Student: The target is a GatB/YqeY domain-containing protein from Pseudomonadota: MSTDSPDSLQNRLREDVKDAMRARDRVRVSTLRMARAAIQRRELDRRESLDDAGVQEVLQGLIKQRREAATQYEKAGRADLAEKETAEIAFIRAYLPEPMSEAETADLIDQVLKDVAASSLGDMGRVMAEIRRRGAGRADMGSVSGAVRSRLRQS

The starting design is a 63-residue minibinder: SLIEVLDVEIAILEKGIDPTNSAYSDDDSEDMQIKRDLGDKFVLYAGNFIRSAELMKIKLRQQ

In silico complex, binder last:
Amino acid sequence: MSTDSPDSLQNRLREDVKDAMRARDRVRVSTLRMARAAIQRRELDRRESLDDAGVQEVLQGLIKQRREAATQYEKAGRADLAEKETAEIAFIRAYLPEPMSEAETADLIDQVLKDVAASSLGDMGRVMAEIRRRGAGRADMGSVSGAVRSRLRQS
Amino acid sequence: SLIEVLDVEIAILEKGIDPTNSAYSDDDSEDMQIKRDLGDKFVLYAGNFIRSAELMKIKLRQQ
Repeated sequence: MSTDSPDSLQNRLREDVKDAMRARDRVRVSTLRMARAAIQRRELDRRESLDDAGVQEVLQGLIKQRREAATQYEKAGRADLAEKETAEIAFIRAYLPEPMSEAETADLIDQVLKDVAASSLGDMGRVMAEIRRRGAGRADMGSVSGAVRSRLRQS
Repeated sequence: SLIEVLDVEIAILEKGIDPTNSAYSDDDSEDMQIKRDLGDKFVLYAGNFIRSAELMKIKLRQQ
């Protein structure tokens, strides 16, 4: 799992910035440059290169930030700013797999809990690791964490 | 006013983010990689500042 692979997301992002520059797509250029810098910042914080899964986690955080801002902009009547956030989200999503639906997520959680025979909060780490592995970047692990915790607390 | 100051800073940073004002290159030399990395960091931090400043202006107008 090398970040120097020609198929890696980081290499794809680097080349896509060049393409966006050639197309004079200003919002796409700035969005992808921000994404590259956010990835590099995370690598500095962890003192290690990110594989594609790690890159996708950074990108999901950028989407969440923009979604929250867009909500506030809409509430304040600033549709122009909300539209810019939405456009940036769309560019970032090109590097992520299609997200799981709520039903798919619930099914995955229930299946993992069954498969690992989880019955208490002590099993949380094992459950979360397996969900992460099977979800393959399609699941919001923050929302999953809450849902798993709720299910385990009832036992 | 604080809103006017934020508007000025937003305008300055938006101009700095504009690709027509940046020296982005597809040259793979080490020197150019450093310049790209610095430019990318600027775009990230400037974009974050603009977003925070716009949200702050909204809060200030609600007071």

How does it sit?

Tutor: All structures and effects of sequence changes here are inferred from computer predictions, not measured. The binder's second helix lies across the target's helices. Its D40 pairs with target R33 and R36, L44 rests on target M34 and A37, R51 reaches target E85 and E88, and E54, L55 and I58 surround target Y73. The first helix and connecting loop meet the target around M21, R22 and R26.

Student: The first step makes the binder replacements D37T, G39D, V43E and R51N. D37 hydrogen-bonds to target Q40, G39 grazes target R33, V43 lies against target S30 and R33, and R51 bridges those two glutamates. Is the variant predicted to bind less well than our starting baseline?

Tutor: Yes, far less well, with no reliable placement. Lost salt bridges or a charge at the packed V43 site could contribute, but neither is isolated.

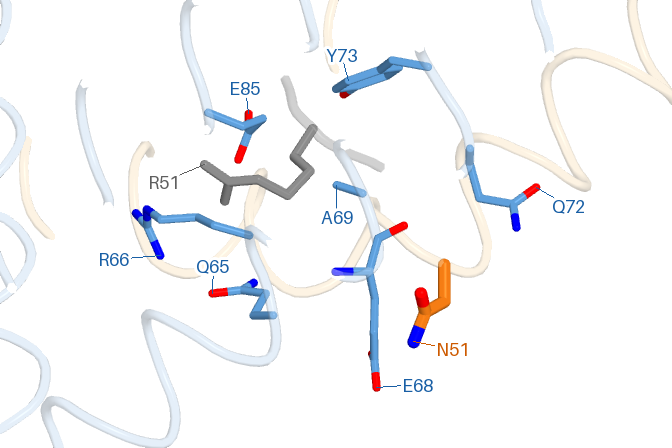
R51N overlaid on the earlier pose near target R66, Y73 and E85, with the old side chain gray, the new orange and target residues blue. Each close-up shows one of several predicted models, with close polar atoms joined by dashes; some don't hold up in repeat predictions, and the text doesn't count them.

Student: Next come R36Q, Y45W, R51K and E54T. Binder R36 skims target R33, Y45 has no steady partner, R51 holds its glutamates, and E54 pairs with target R78. Is this a predicted improvement?

Tutor: No, a large step backward. K51 keeps both salt bridges but loses its contacts with target Q65, A69 and Y73. T54, short and neutral, loses the pairing with R78. Together these probably loosen this end of the helix.

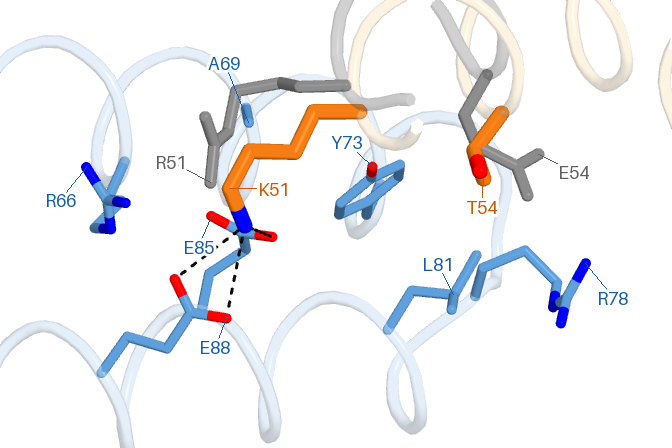
R51K and E54T beside target Y73, R78, E85 and E88.

Student: Imagine L44Y and R51S, changing the leucine on target M34 and A37 and the bridging arginine. How would predicted affinity compare?

Tutor: Much lower than the baseline's. No dependable pose emerges, so crowding by tyrosine and serine's short reach are only possible explanations.

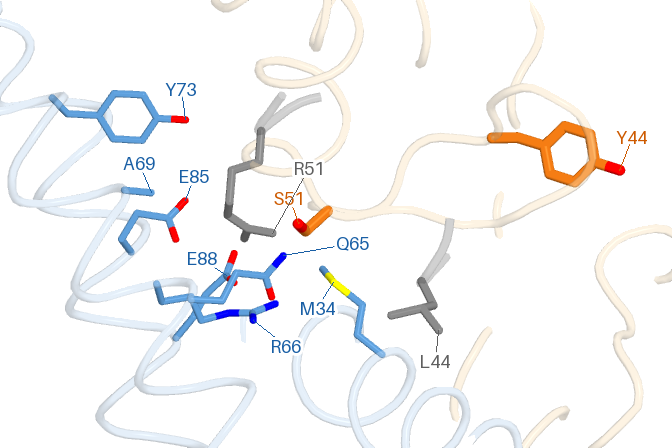
L44Y and R51S overlaid on the earlier pose near target M34, E85 and E88.

Student: Take Y24N, D40Q, Y45L and R51L. Y24 nestles against target V17, M21 and R33, D40 and R51 make their salt bridges, and Y45 is unengaged. Is stronger binding expected?

Tutor: No, predicted binding weakens sharply, and the placement is uncertain. Removing an aromatic ring and two paired charges plausibly undermines several patches at once.

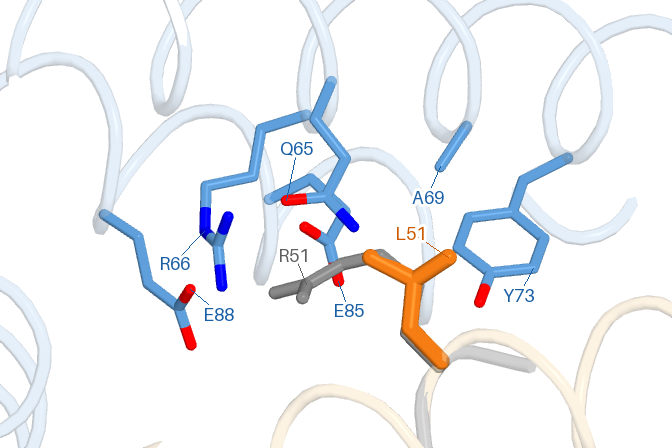
R51L among target Q65, R66, Y73, E85 and E88.

Student: Now D26E and R36N. D26 pairs with target R22, while binder R36 only brushes target R33. Predicted gain, loss or wash?

Tutor: A gain, and both enter the baseline. E26 keeps the salt bridge and also leans on target K18, while N36 makes a backbone hydrogen bond with target R33. Binder D28 and D37 gain salt bridges to target K18 and R36. A longer acid and less positive charge may both suit this basic surface.

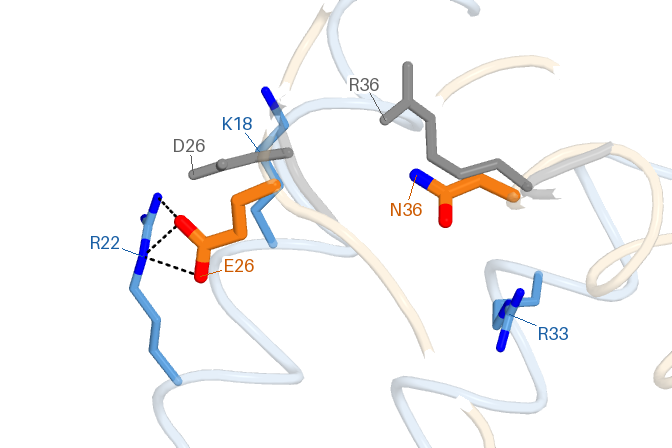
D26E and R36N with target K18, R22 and R33.

Student: Y24W and R51G change the ring on target V17, M21 and R33 and the arginine at target E85 and E88. Is this variant expected to bind less well?

Tutor: Yes, far less well, without a trustworthy pose. Tryptophan may fit poorly, while glycine removes the side chain and can destabilize a helix.

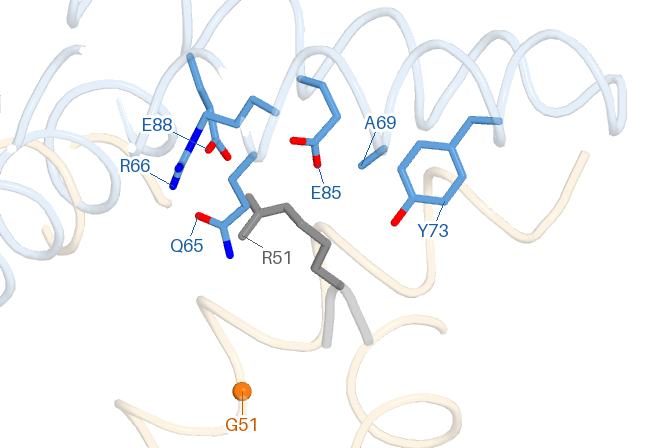
R51G overlaid on the earlier pose near target R66, E85 and E88.

Student: What about A23Y and L55Y? A23 scarcely meets target R33, and L55 sits against target A69, Q72 and Y73. Is an improvement predicted?

Tutor: No, a major setback, with no convincing docked arrangement. One or both larger rings may be hard to accommodate.

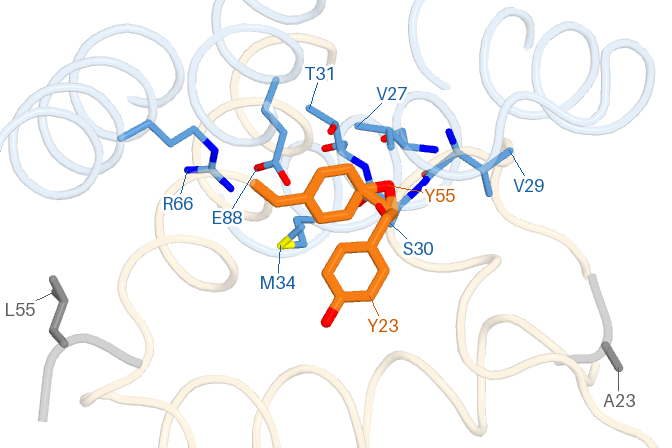
A23Y and L55Y overlaid on the earlier pose, with target V29, S30, M34 and R66.

Student: Suppose we make D18E, T20V, D37S and G47M. D18 and D37 pair with target R26 and R36, T20 has no lasting contact, and G47 grazes target M34. How would modelled affinity compare?

Tutor: Higher, and all four join the baseline. E18 keeps its salt bridge, S37 loses its own, V20 makes a backbone hydrogen bond with target R33, and M47 lies against target S30, M34 and E88. Binder P19 loses its packing, while N21 engages target V29, S30 and R33. A reseated first helix or the added packing could explain the gain.

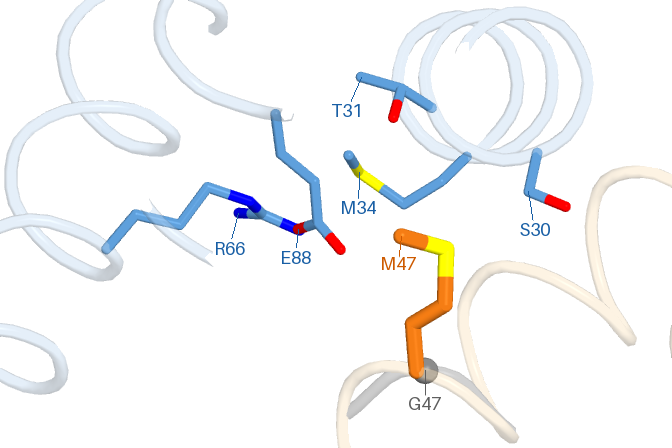
G47M beside target S30, M34 and E88.

Student: Next are E26D and R51K, at the acid touching target K18 and R22 and the arginine bridging target E85 and E88. Do they strengthen predicted binding?

Tutor: No, it roughly matches the baseline. D26 keeps the same contacts, and K51 still pairs with E85. The bridge to E88 appears dispensable here.

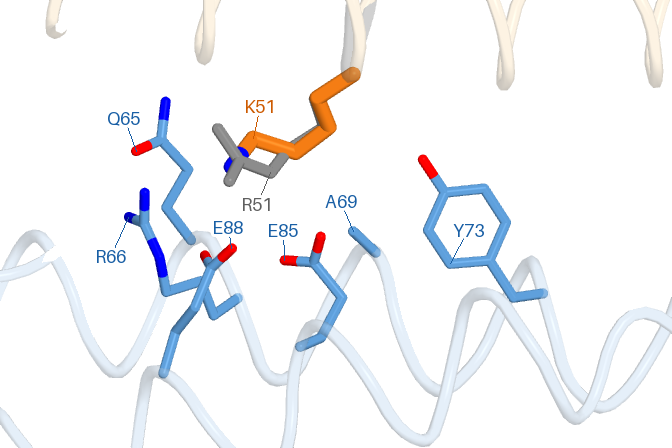
R51K near target Q65, A69, E85 and E88.

Student: Consider E26K, D28N, K41L and L44R. E26 pairs with target R22, and D28 with target R14 and K18. K41 skims target A37 and Q40, and L44 covers target M34, A37 and A38. Computed gain, loss or wash?

Tutor: A wash. Those loop salt bridges go, though K26 and N28 still touch target K18. L41 stays marginal, and R44 preserves leucine's contacts, probably through its hydrocarbon stem.

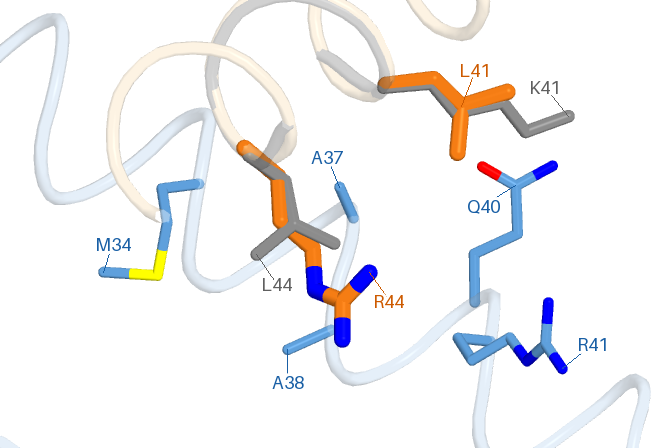
L44R and K41L with target M34, A37, A38 and Q40.

Student: Then N48Y and E54P. N48 lightly contacts target R41 and Q65, while E54 touches target Y73 and L81 and pairs with R78. Is predicted binding poorer?

Tutor: Yes, much poorer, with no settled pose. Proline likely disrupts the helix as well as removing the acid, though the tyrosine could share responsibility.

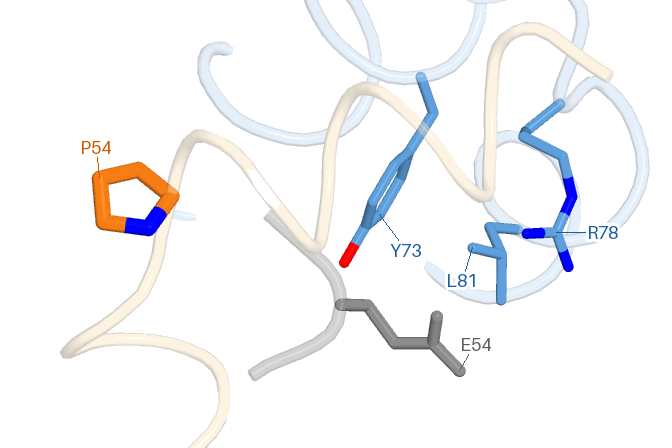
E54P overlaid on the earlier pose near target Y73, R78 and L81.

Student: With I17E and E26F, we change a faint contact with target S30 and the acid at target K18 and R22. Does the prediction improve?

Tutor: No, it is roughly equal. E17 hydrogen-bonds to target S30 as binder N21 loses that bond. F26 spreads over target K18, M21 and R22, so packing may offset the lost salt bridge.

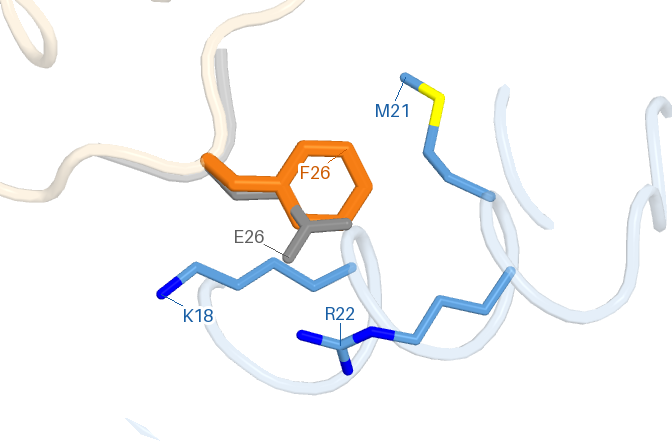
E26F beside target K18, M21 and R22.

Student: Picture E26W and L44F, replacing that same acid and the leucine on target M34, A37 and A38. Where would expected affinity fall?

Tutor: About level with the baseline. W26 covers target K18, M21 and R22, and F44 adds target R41 to leucine's contacts. Lost salt bridges to target R14 and R22 may cancel any benefit.

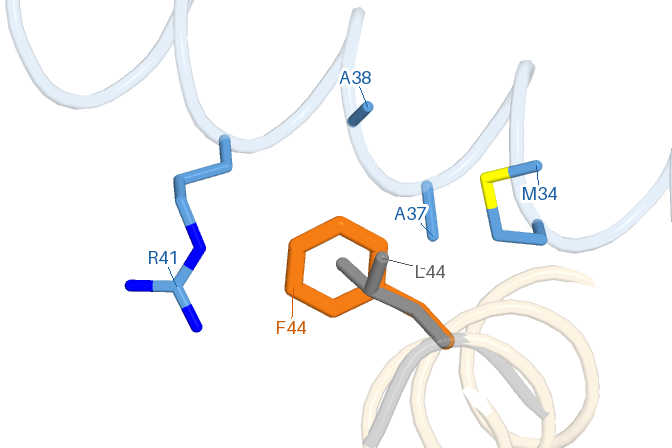
L44F against target M34, A37, A38 and R41.

Student: This step has E14K, I17N, E26D and N36V. Binder E14 and I17 hardly reach target K84 and S30, E26 meets target K18 and R22, and N36 has its backbone bond with target R33. Is stronger binding predicted?

Tutor: No, much weaker. D26 pairs with both target residues and V36 keeps the backbone bond, but K14 faces the like charge of target K84 and N17 disengages. Binder N21 loses its bond to target R33, and D28 its bridge to target K18. Repulsion may unsettle the first helix, though no replacement is isolated.

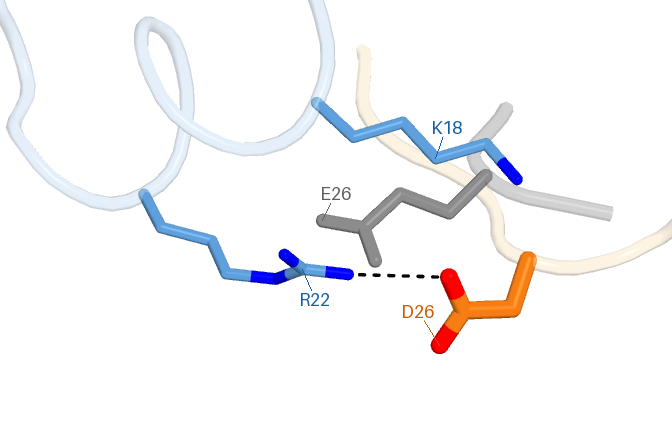
E26D with target K18 and R22.

Student: Now D28E and N36S. D28 pairs with target R14 and K18 near the acidic E15, and N36 bonds with target R33. Gain, loss or wash in the prediction?

Tutor: A wash. E28 keeps the K18 bridge but not the R14 one. S36 retains the backbone bond, which apparently doesn't require asparagine.

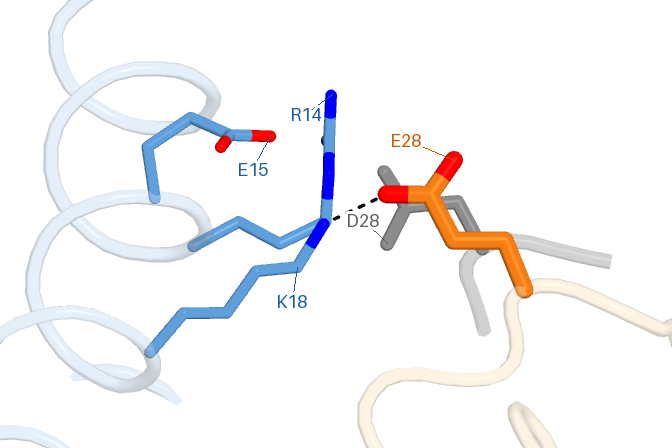
D28E near target R14, E15 and K18.

Student: Take E18Q, Y24P, E26Y and L55F. The acids pair with target R26 and R22, Y24 covers target V17, M21 and R33, and L55 meets target A69, Q72 and Y73. Is the variant modelled to bind less well?

Tutor: Yes, less well. Q18 touches R26 without a salt bridge, P24 only grazes M21, and F55 keeps leucine's contacts. Y26 takes over Y24's patch, but binder V20 and N21 lose contacts, suggesting a less secure first helix.

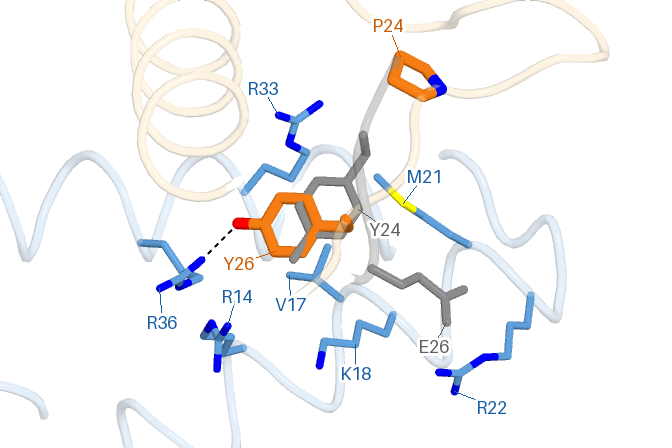
E26Y and Y24P among target V17, K18, M21, R33 and R36.

Student: What of R51A and I58T? R51 bridges target E85 and E88, and I58 rests on target Y73 and A76. Is this a predicted improvement?

Tutor: No, roughly equal. A51 keeps only a backbone bond with Y73, T58 keeps A76, and binder E54 loses its bridge to target R78. Binder M47 gains target T31, but the contacts don't really explain such tolerance. Arginine at 51 appears unnecessary in this baseline.

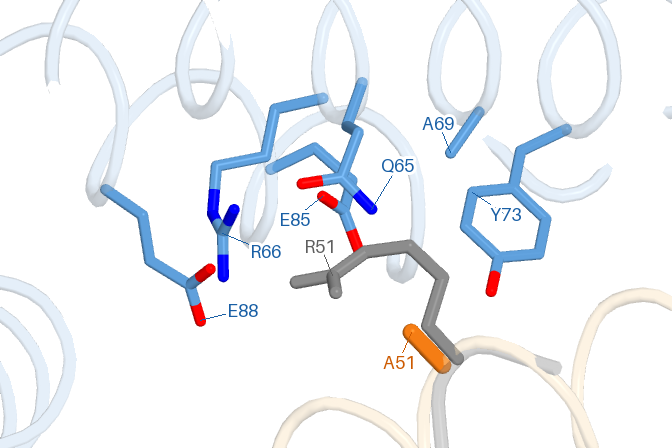
R51A near target R66, Y73, E85 and E88.

Student: Imagine L2M, S37D, M47G and M56K. L2 and M56 lack steady partners, S37 brushes target Q40, and M47 touches target S30, M34 and E88. How would predicted affinity compare?

Tutor: It is comparable. M2 and K56 stay unengaged, and G47 gives up the packing. D37 pairs with target R36 and hydrogen-bonds to target Q40, perhaps compensating. Restoring D37 and G47 without a clear loss cautions against crediting the earlier gain to methionine alone.

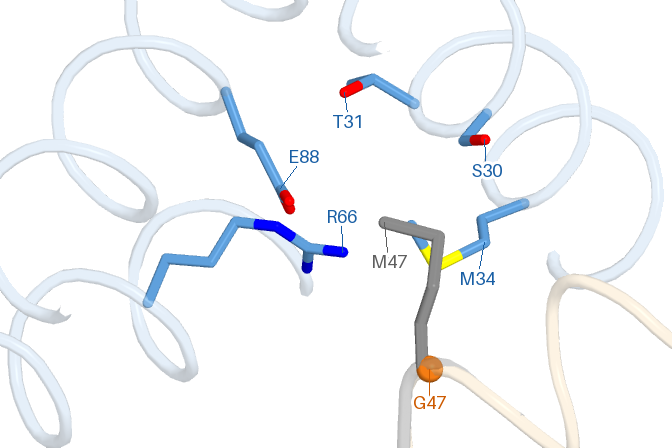
M47G beside target S30, M34 and E88.

Student: Which design comes out best overall?

Tutor: The baseline carrying D18E, T20V, D26E, R36N, D37S and G47M. It has a confidently modelled interface and is predicted to bind far better than the start: SLIEVLDVEIAILEKGIEPVNSAYSEDDSEDMQIKNSLGDKFVLYAMNFIRSAELMKIKLRQQ

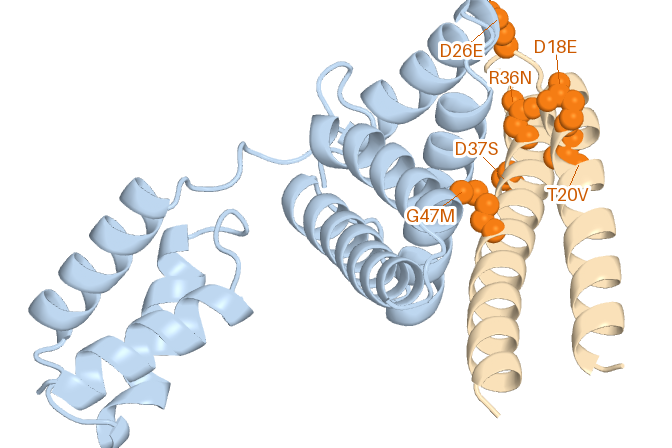
The final complex, with the target pale blue, the binder pale orange and side chains that differ from the start as orange spheres.

Student: So what does this target want from a binder?

Tutor: The predictions favor acids facing its basic surface: binder E18 at target R26, D40 at target R33 and R36, and E54 at target R78. They favor nonpolar packing from binder Y24 at target V17 and M21, V43 and L44 at target M34, and L55 at target Y73, with binder N21 supplying hydrogen bonds. Since replacements come in groups, these individual roles are inferences.

Other binder sites are forgiving. Position 26 accepts acids, aromatics or lysine, 36 suits small polar residues, and 44 also takes arginine or phenylalanine. Every early variant replacing R51 fares far worse, yet lysine and alanine are tolerated later, so its value seems to depend on context.

The predictions argue against proline at 24 or 54, positive charge facing target K84, tyrosines at 23 and 55 together, and stripping contacts from several patches at once.